# A Minibinder on the Aromatic Surface of a RICIN Domain

The target is a RICIN domain-containing protein from Saccharopolyspora: MTALFGMSFAAAGAVSPSDLRIVNSSTEGSLLPYGYGNNSNDGIYMYAWNPSATAAGDEWALDGSGGYYLIRNNKTGKCLKPGGQYYGKTSLTQGECRNVPEFQWSLSSRSFGSDEYKIVSRSTEQVVAPYYGNALNEVVVLEPNTDQDKNWWIIRNS

The starting binder is a helical protein of 63 residues: MSERINARKAGVDLEASDPPMIISQLLTAAQEAGDEEVREAFMEAAERVVKDPDETIEELRRQ

Folding the sequences together gives this model.
């Protein structure tokens, strides 16, 4: 059987599919929605944010099906999706969870056994990344699916 | 946007020509604020730069 059990689909051992943090490997910013999880409106932007912040809405759940995941914020109840243009890049936003390509993501490990992943959109084939990848606090966008350092996220239980 | 903030004093390089950099710096200022009212003001400023960069950046520069 494959090493990926229908959970987070991580190869690096057992990971619960709920109460996850998604932290950029190179900048250490944690993924969270604008408003710290207190704003459940559709279309709000996602940020990479300092994980030591006390008002964190940065807990996520992976709801897997058919090799893809919905990535749901525990506090807002909304799922990640591509948004509109943000200074020449597709933004990352939230919307009502639906099991369709717009809300579906695959996880691509950096190496066997790694807890670092690219988070790949089924609908755009792009990957989740901070806009520049050189600061803790940035708007999060979609980038071409390359192996650049900012494209990798550590996905772990808190 | 709150008139109680000063983006330059908070470390924002308002002379940068790159709005995403200014937005990142405003978010950092919000993170470093100890006062919720000041944090919300920097978050609002960042949101306004996203929506209307030219006018918002000019307003911030005139502080």
């Amino acid at each position: 059987m494959t090493a990926l059990f229908g959970m987070s689909f991580a190869a690096a051992g057992a990971v619960s599919p709920s109460d996850l943090r998604i932290v950029n490997s190179s900048t250490e910013g944690s993924l969270l929605p604008y408003g710290y999880g207190n704003n459940s409106n559709d279309g709000i932007y996602m940020y990479a944010w300092n994980p030591s912040a006390t008002a964190a809405g940065d807990e996520w759940a992976l709801d897997g099906s058919g090799g893809y995941y919905l990535i749901r914020n525990n506090k807002t109840g909304k799922c990640l999706k591509p948004g509109g243009q943000y200074y020449g890049k597709t933004s990352l936003t939230q919307g009502e969870c639906r099991n369709v390509p717009e809300f579906q993501w695959s996880l691509s490990s950096r190496s066997f056994g790694s807890d670092e992943y690219k988070i790949v959109s089924r609908s755009t084939e792009q990957v989740v990344a901070p806009y520049y990848g050189n600061a803790l606090n940035e708007v999060v966008v979609l980038e071409p699916n390359t192996d650049q350092d900012k494209n990798w996220w550590i996905i772990r239980n808190s | 946007m709150s008139e109680r903030i000063n983006a330059r004093k908070a470390g924002v390089d308002l002379e940068a020509s790159d709005p995403p950099m200014i937005i990142s710096q405003l978010l950092t200022a919000a993170q470093e604020a100890g006062d919720e009212e000041v944090r919300e003001a920097f978050m609002e400023a960042a949101e306004r730069v996203v929506k209307d960069p030219d006018e918002t950046i000019e307003e911030l520069r005139r502080q």

The target site is rich in aromatic side chains. Its strands supply Tyr47, Trp49 and Tyr86, along with Glu138 and Val139, and its loops add Tyr34, Tyr36, Tyr45, Tyr87, Tyr131 and Tyr132, together with polar residues such as Asn50 and Asn137. All structures and binding effects here are model predictions, and experiments might show something different.

On the binder's first helix, Pro19 and Pro20 rest on target Tyr87, while Leu27 and Gln31 meet target Trp49. On its second helix, Arg39, Met43 and Val50 lie against target tyrosines. Each trial mutates the best design so far, called the parent, and is judged against it.

## Trial 1: Leu27 to Tyr and Met43 to Ile

The mutant carries Leu27 to Tyr and Met43 to Ile; its predicted binding is diminished. In the parent, Leu27 nestles among target Tyr47, Trp49, Asn137 and Glu138, and Met43 lies against target Tyr34 and Trp49. The mutant cannot be placed reliably on the target. A bulky phenol at 27 or a shorter, branched chain at 43 could each disturb the fit around the target's tryptophan.

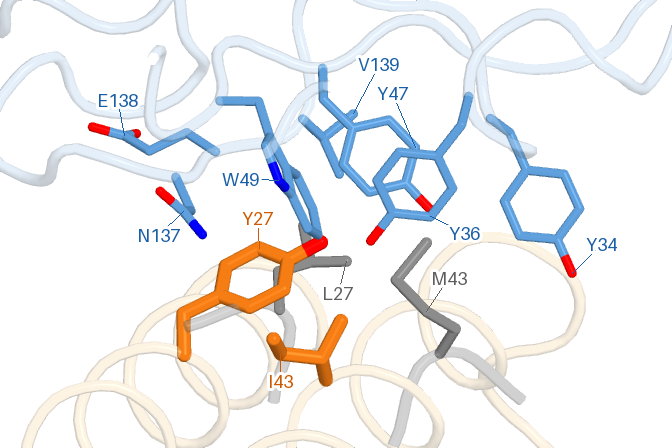
Leu27 to Tyr and Met43 to Ile, with old side chains in gray, new ones in orange, and target residues including Tyr34, Tyr47 and Trp49 in blue. Only one of the repeated predictions is pictured each time, with dashes for its possible hydrogen bonds; the description keeps to bonds found in a majority of the models.

## Trial 2: Leu27 to Trp

The predicted consequence of Leu27 to Trp is weakened binding. Leucine's contacts give way to an uncertain binding arrangement. Although tryptophan often pairs well with aromatic surfaces, its rigid indole is probably too large for the space beside target Tyr47 and Trp49.

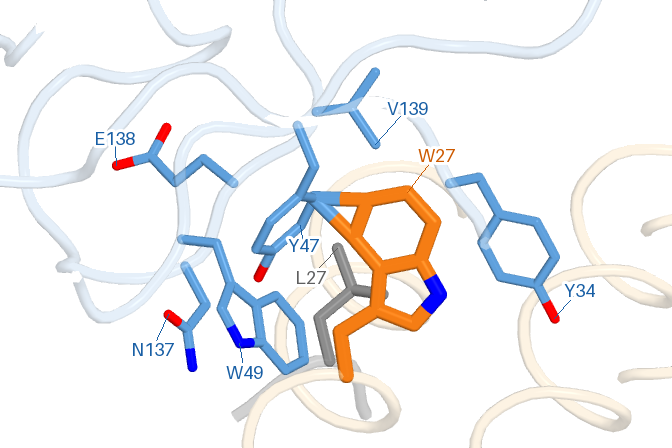
Leu27 to Trp, with target Tyr47, Trp49, Asn137 and Glu138.

## Trial 3: Met43 to Trp and Glu55 to Ala

Benchmarked against the parent, the variant with Met43 to Trp and Glu55 to Ala ranks about equally for predicted binding. The new indole keeps methionine's partners and also reaches target Leu32, Tyr36 and Tyr47. Binder Gln31, Arg39 and Glu47 gain hydrogen bonds, while position 55, on the third helix, has no lasting contact in either form. The added contacts bring no clear net benefit, and neither mutation is kept.

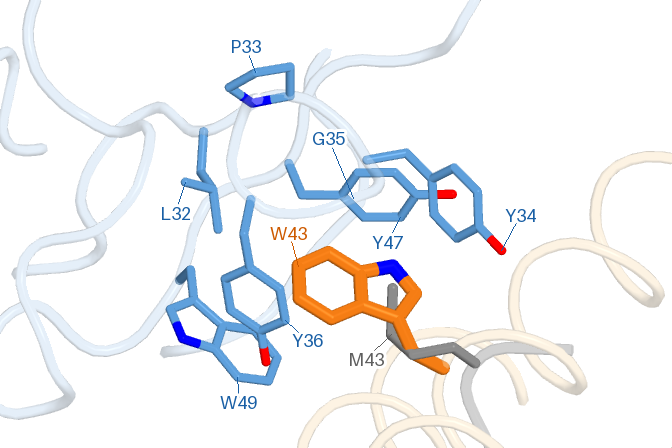
Met43 to Trp, with target Leu32, Tyr34, Tyr36, Tyr47 and Trp49.

## Trial 4: Leu27 to Tyr and Val49 to Phe

There is reason to expect that Leu27 to Tyr with Val49 to Phe makes binding weaker. The parent's Val49, on the second helix, hydrogen-bonds through its backbone to target Tyr87; the mutant has no dependable position on the target. Tyrosine at 27 is a suspect because it also appears in the first trial, but neither trial isolates it.

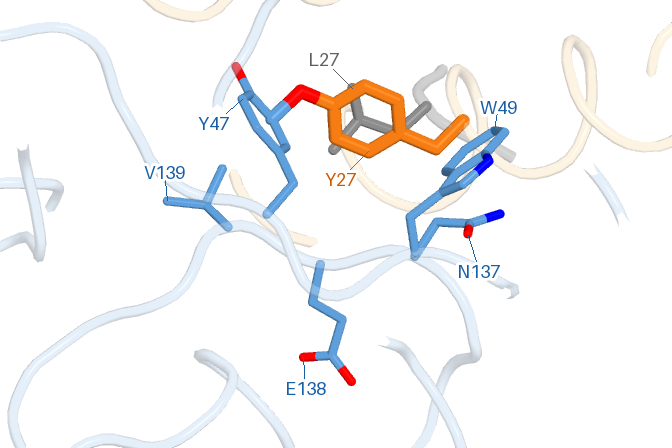
Leu27 to Tyr, with target Tyr47, Trp49, Asn137 and Glu138.

## Trial 5: Gln31 to Leu

With Gln31 mutated to Leu, modelled binding is diminished. Glutamine lies against target Trp49 and Asn50, whereas the leucine variant yields no well-defined complex. Leucine has similar bulk but no amide, which suggests that this partly polar patch needs more than a hydrocarbon surface.

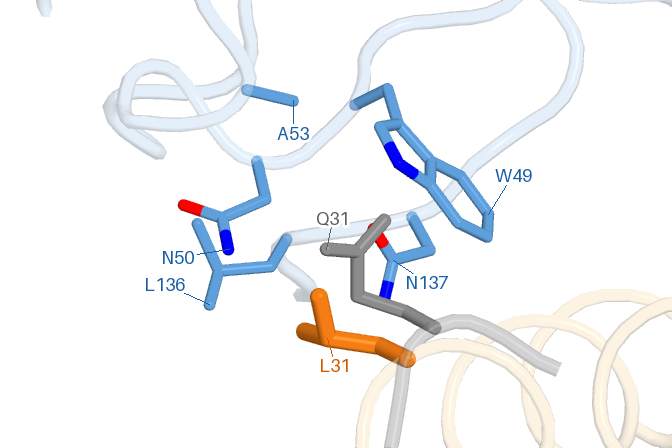
Gln31 to Leu, with target Trp49, Asn50 and Asn137.

## Trial 6: Pro19 to Leu and Arg39 to Phe

The computed consequence of Pro19 to Leu with Arg39 to Phe is weakened binding. In the parent, Pro19 meets target Tyr87 and Arg39 meets target Tyr36; the mutant's placement is too uncertain to trace either contact. Losing proline's rigidity near the start of the helix could matter, as could losing arginine's positive charge beside an aromatic ring.

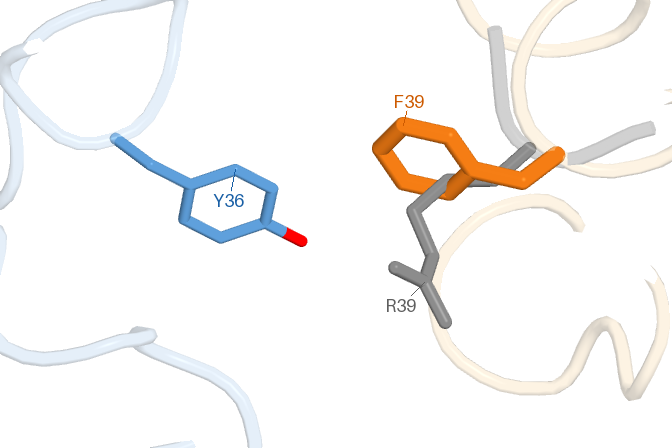
Arg39 to Phe, with target Tyr36.

## Trial 7: Ile23 to Val

Compared with the parent, the Ile23 to Val variant ranks higher for predicted binding. Isoleucine, on the first helix, presses against target Tyr86, whereas valine only grazes target Tyr86 and Val139. The backbone hydrogen bond from binder Met21 to target Tyr132 also disappears. These losses do not explain the gain, although a smaller side chain may let the helix settle more comfortably. Val23 is carried forward.

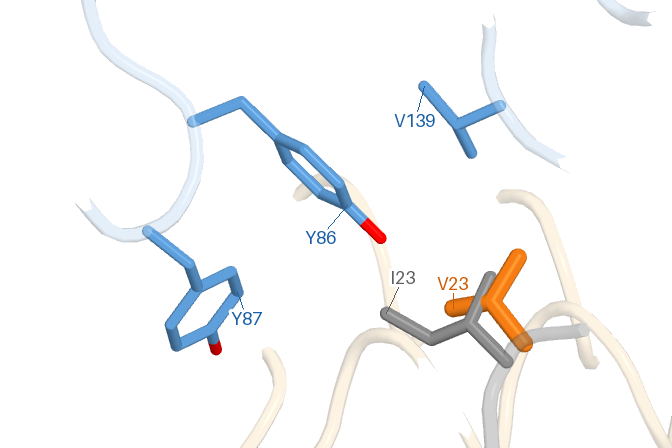
Ile23 to Val, with target Tyr86, Tyr87 and Val139.

## Trial 8: Gln31 to His

Gln31 to His is expected to make binding weaker. In the current parent, Gln31 both touches target Trp49 and Asn50 and hydrogen-bonds to the latter. Histidine preserves the packing but loses the bond. Since leucine also fares poorly here, the position appears to suit the reach and hydrogen-bonding geometry of a flexible amide.

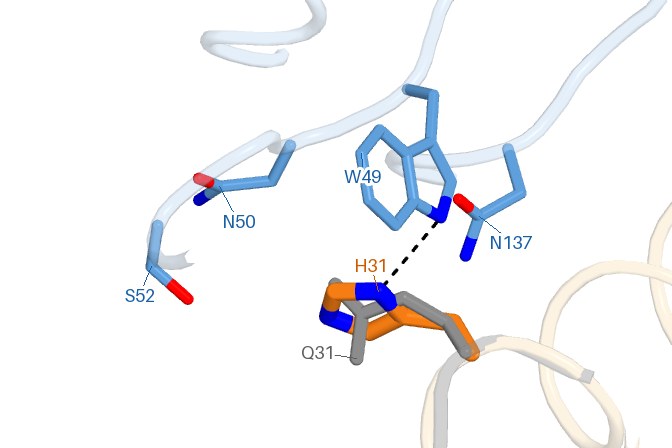
Gln31 to His, with target Trp49, Asn50 and Asn137.

## Trial 9: Leu27 to His

The mutant carries Leu27 to His; its predicted binding is greatly diminished. No trustworthy arrangement replaces leucine's fit against target Tyr47, Trp49, Asn137 and Glu138. Histidine is much smaller than tryptophan, so size alone is unlikely to be the whole difficulty at this position. A flat, polar ring seems a poor substitute for a branched hydrocarbon.

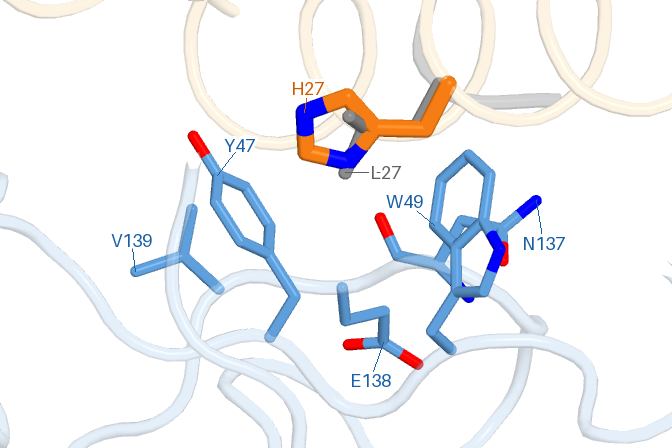
Leu27 to His, with target Tyr47, Trp49, Asn137 and Glu138.

## Trial 10: Leu27 to Arg

The modelled consequence of Leu27 to Arg is severely weakened binding. Arginine could in principle pair with target Glu138 or lie across target Trp49, but no credible complex emerges. A likely reason is the cost of fitting a long, charged side chain into leucine's place and stripping it of water.

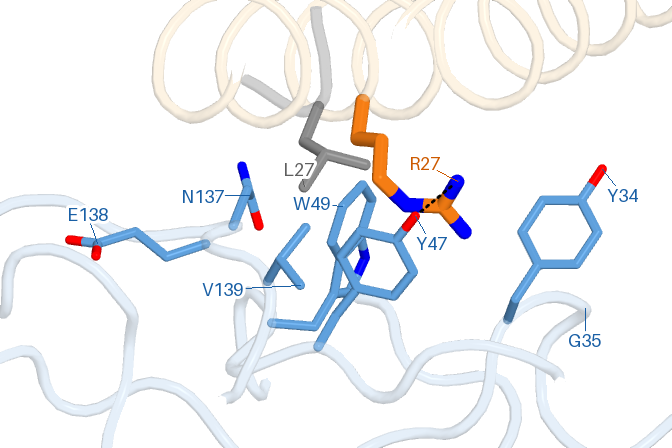
Leu27 to Arg, with target Tyr34, Tyr47, Trp49 and Glu138.

## Trial 11: Val38 to Leu and Val50 to Gly

Set against the parent, the variant with Val38 to Leu and Val50 to Gly ranks higher for predicted binding. Both positions are on the second helix, and 38 makes no persistent target contact before or after. Val50's packing against target Tyr45 and Tyr86 is replaced by a hydrogen bond between the Gly50 backbone and target Tyr45. Binder Glu47 now touches that tyrosine and bonds to its backbone, and binder Met43 reaches target Tyr47.

Removing the side chain at 50 may let the helix approach more closely, though Leu38 could contribute from within the binder. Both mutations pass into the new parent.

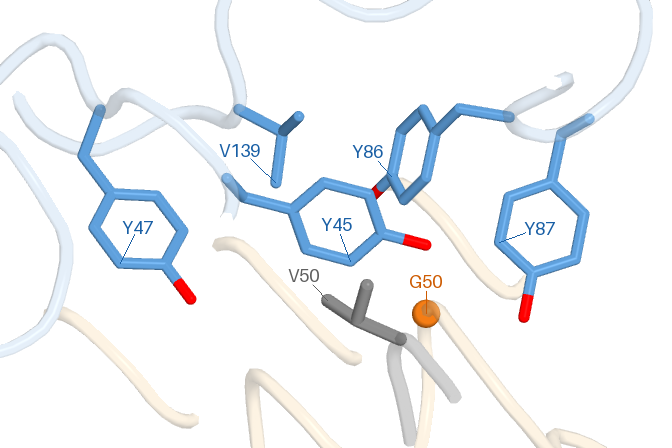
Val50 to Gly, with target Tyr45, Tyr47 and Tyr86.

## Trial 12: Val23 to Leu and Lys51 to Trp

There is reason to expect that Val23 to Leu with Lys51 to Trp makes binding much weaker. The parent's Lys51, on the second helix, lies along target Tyr45 and hydrogen-bonds to the backbone of target Gly43. The mutant finds no convincing seat on the target. Restoring bulk near target Tyr86 and exchanging lysine's flexible amine for an indole are both plausible causes.

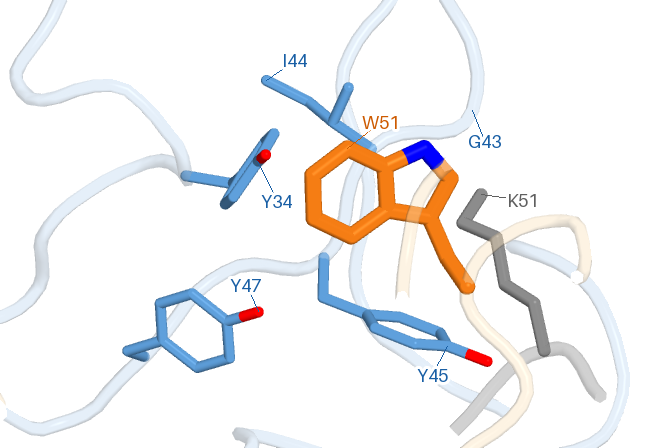
Lys51 to Trp, with the variant laid onto the parent's pose beside target Gly43, Ile44 and Tyr45.

## Trial 13: Thr28 to Tyr

With Thr28 mutated to Tyr, predicted binding is enhanced. Threonine, on the first helix, hydrogen-bonds to target Asn137, which tyrosine merely brushes. Elsewhere, binder Glu47 gains a backbone hydrogen bond to target Tyr47, and binder Pro20 loses contact with target Tyr132. The new ring's own contact hardly accounts for the result, so the benefit may be indirect. Tyr28 is retained.

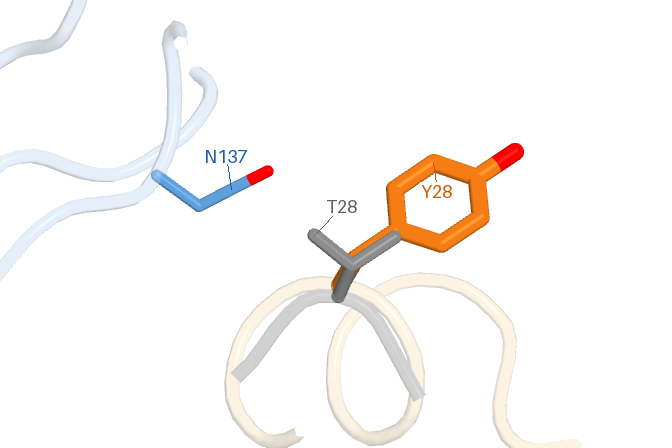
Thr28 to Tyr, with target Asn137.

## Trial 14: Val49 to Tyr

The predicted consequence of Val49 to Tyr is greatly weakened binding. The backbone hydrogen bond to target Tyr87 survives, but valine's packing against that residue is lost. Binder Arg39 loses its bond to target Tyr36, binder Glu47 its backbone bond to target Tyr47, and binder Asp18 its packing against target Tyr132. Such scattered losses suggest that the larger side chain shifts the whole binder.

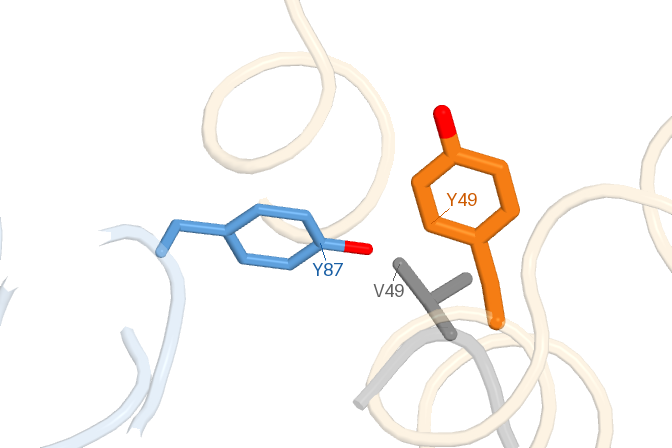
Val49 to Tyr, with target Tyr87.

## Trial 15: Glu44 to Gln and Glu47 to Gln

Benchmarked against the parent, the variant with Glu44 to Gln and Glu47 to Gln ranks far lower for predicted binding. On the parent's second helix, Glu44 only skims target Tyr34. Glu47 is much more involved: it rests against target Tyr34 and Tyr45, bonds to the latter's backbone, and bonds to target Tyr47 through both side chain and backbone.

Neither glutamine stays in contact with the target, and binder Arg39 loses its bond to target Tyr36. The lost carboxylate at 47 is the likelier cause, though the paired mutations leave this unproven.

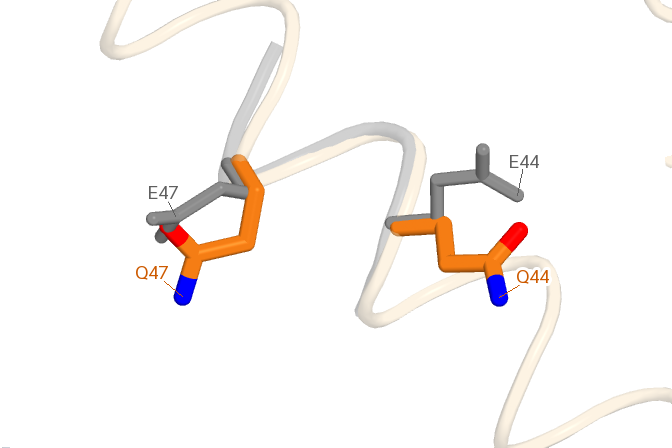
Glu44 to Gln and Glu47 to Gln, with the parent laid onto the variant's pose.

## Trial 16: Glu47 to Leu

Glu47 to Leu is expected to make binding much weaker. Leucine still lies against target Tyr34 and Tyr45, but the position's hydrogen bonds vanish, as do those from binder Gly50 to target Tyr45 and from binder Lys51 to target Gly43. Packing alone appears insufficient, and the carboxylate probably holds this stretch of helix in register with the target.

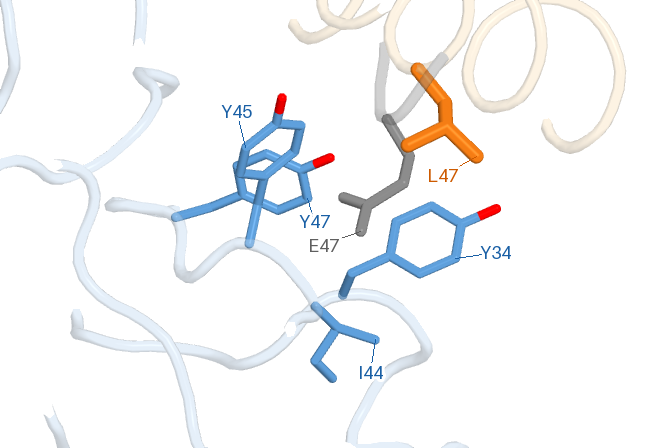
Glu47 to Leu, with target Tyr34, Tyr45 and Tyr47.

## Trial 17: Ala30 to Tyr

The mutant carries Ala30 to Tyr; its computed binding is sharply diminished. Alanine, on the first helix, sits against target Trp49, and with tyrosine the complex becomes poorly defined. Where a methyl group already reaches the target, there is probably little room for a phenol ring.

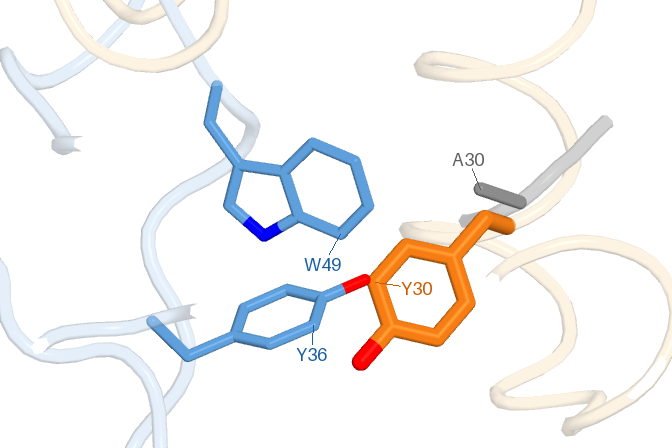
Ala30 to Tyr, with the variant laid onto the parent's pose beside target Tyr36 and Trp49.

## Trial 18: Lys51 to Glu

The expected consequence of Lys51 to Glu is weakened binding. Glutamate loses the hydrogen bond to the backbone of target Gly43 and makes only glancing contact with target Tyr45. This fits the chemistry, since lysine can donate a hydrogen bond to a backbone carbonyl and the shorter, negatively charged glutamate cannot.

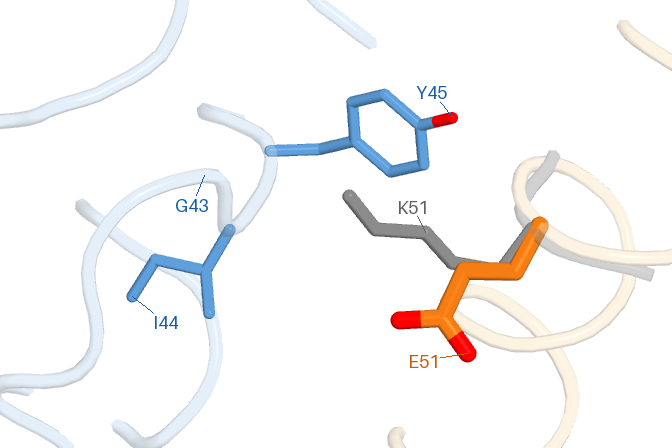
Lys51 to Glu, with target Gly43, Ile44 and Tyr45.

## What the target asks of a binder

The best design is the one from trial 13, combining Ile23 to Val, Thr28 to Tyr, Val38 to Leu and Val50 to Gly. Its predicted binding is far better than that of the starting binder, and its interface is modelled with confidence.

Final sequence: MSERINARKAGVDLEASDPPMIVSQLLYAAQEAGDEELREAFMEAAERVGKDPDETIEELRRQ

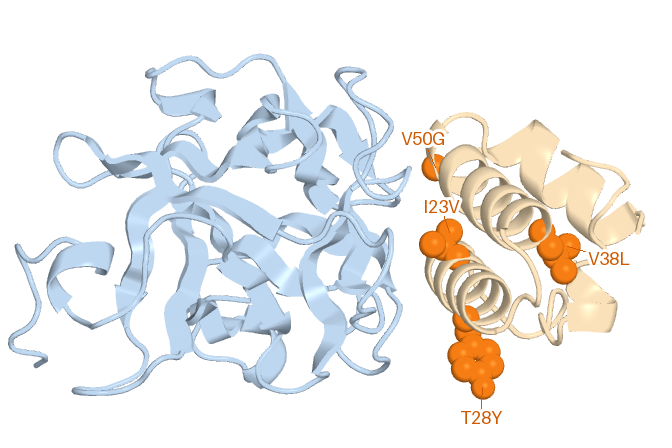
The final complex, with the target in pale blue, the binder in pale orange, and side chains that differ from the start as orange spheres.

On the binder's first helix, the predictions favor compact nonpolar residues against target Trp49: leucine at 27 and alanine at 30. Beside them, position 31 suits glutamine, whose amide can reach a target asparagine. Valine is preferred to isoleucine at 23 and tyrosine to threonine at 28, although both make only light contact. Binder Asp18, Pro19 and Pro20 cover the patch formed by target Tyr87, Tyr131 and Tyr132, and binder Ser24 bonds to the backbone of target Asn137, but none is tested alone.

On the second helix, the predictions favor a hydrogen-bond network with target Gly43, Tyr45 and Tyr47, built from a carboxylate at 47 and a long donor at 51. Glycine at 50 joins this network, with its benefit seen only alongside Leu38. Binder Val49 fits against target Tyr87, Arg39 engages target Tyr36, and Met43 spans the target's aromatic cluster, where tryptophan is tolerated in the company of Glu55 to Ala.

The predictions disfavor rings or a positive charge at 27, large aromatics at 30 and 49, and loss of the hydrogen-bonding groups at 31, 47 and 51. For all its aromatic rings, this surface appears best matched by compact packing groups and well-placed polar side chains.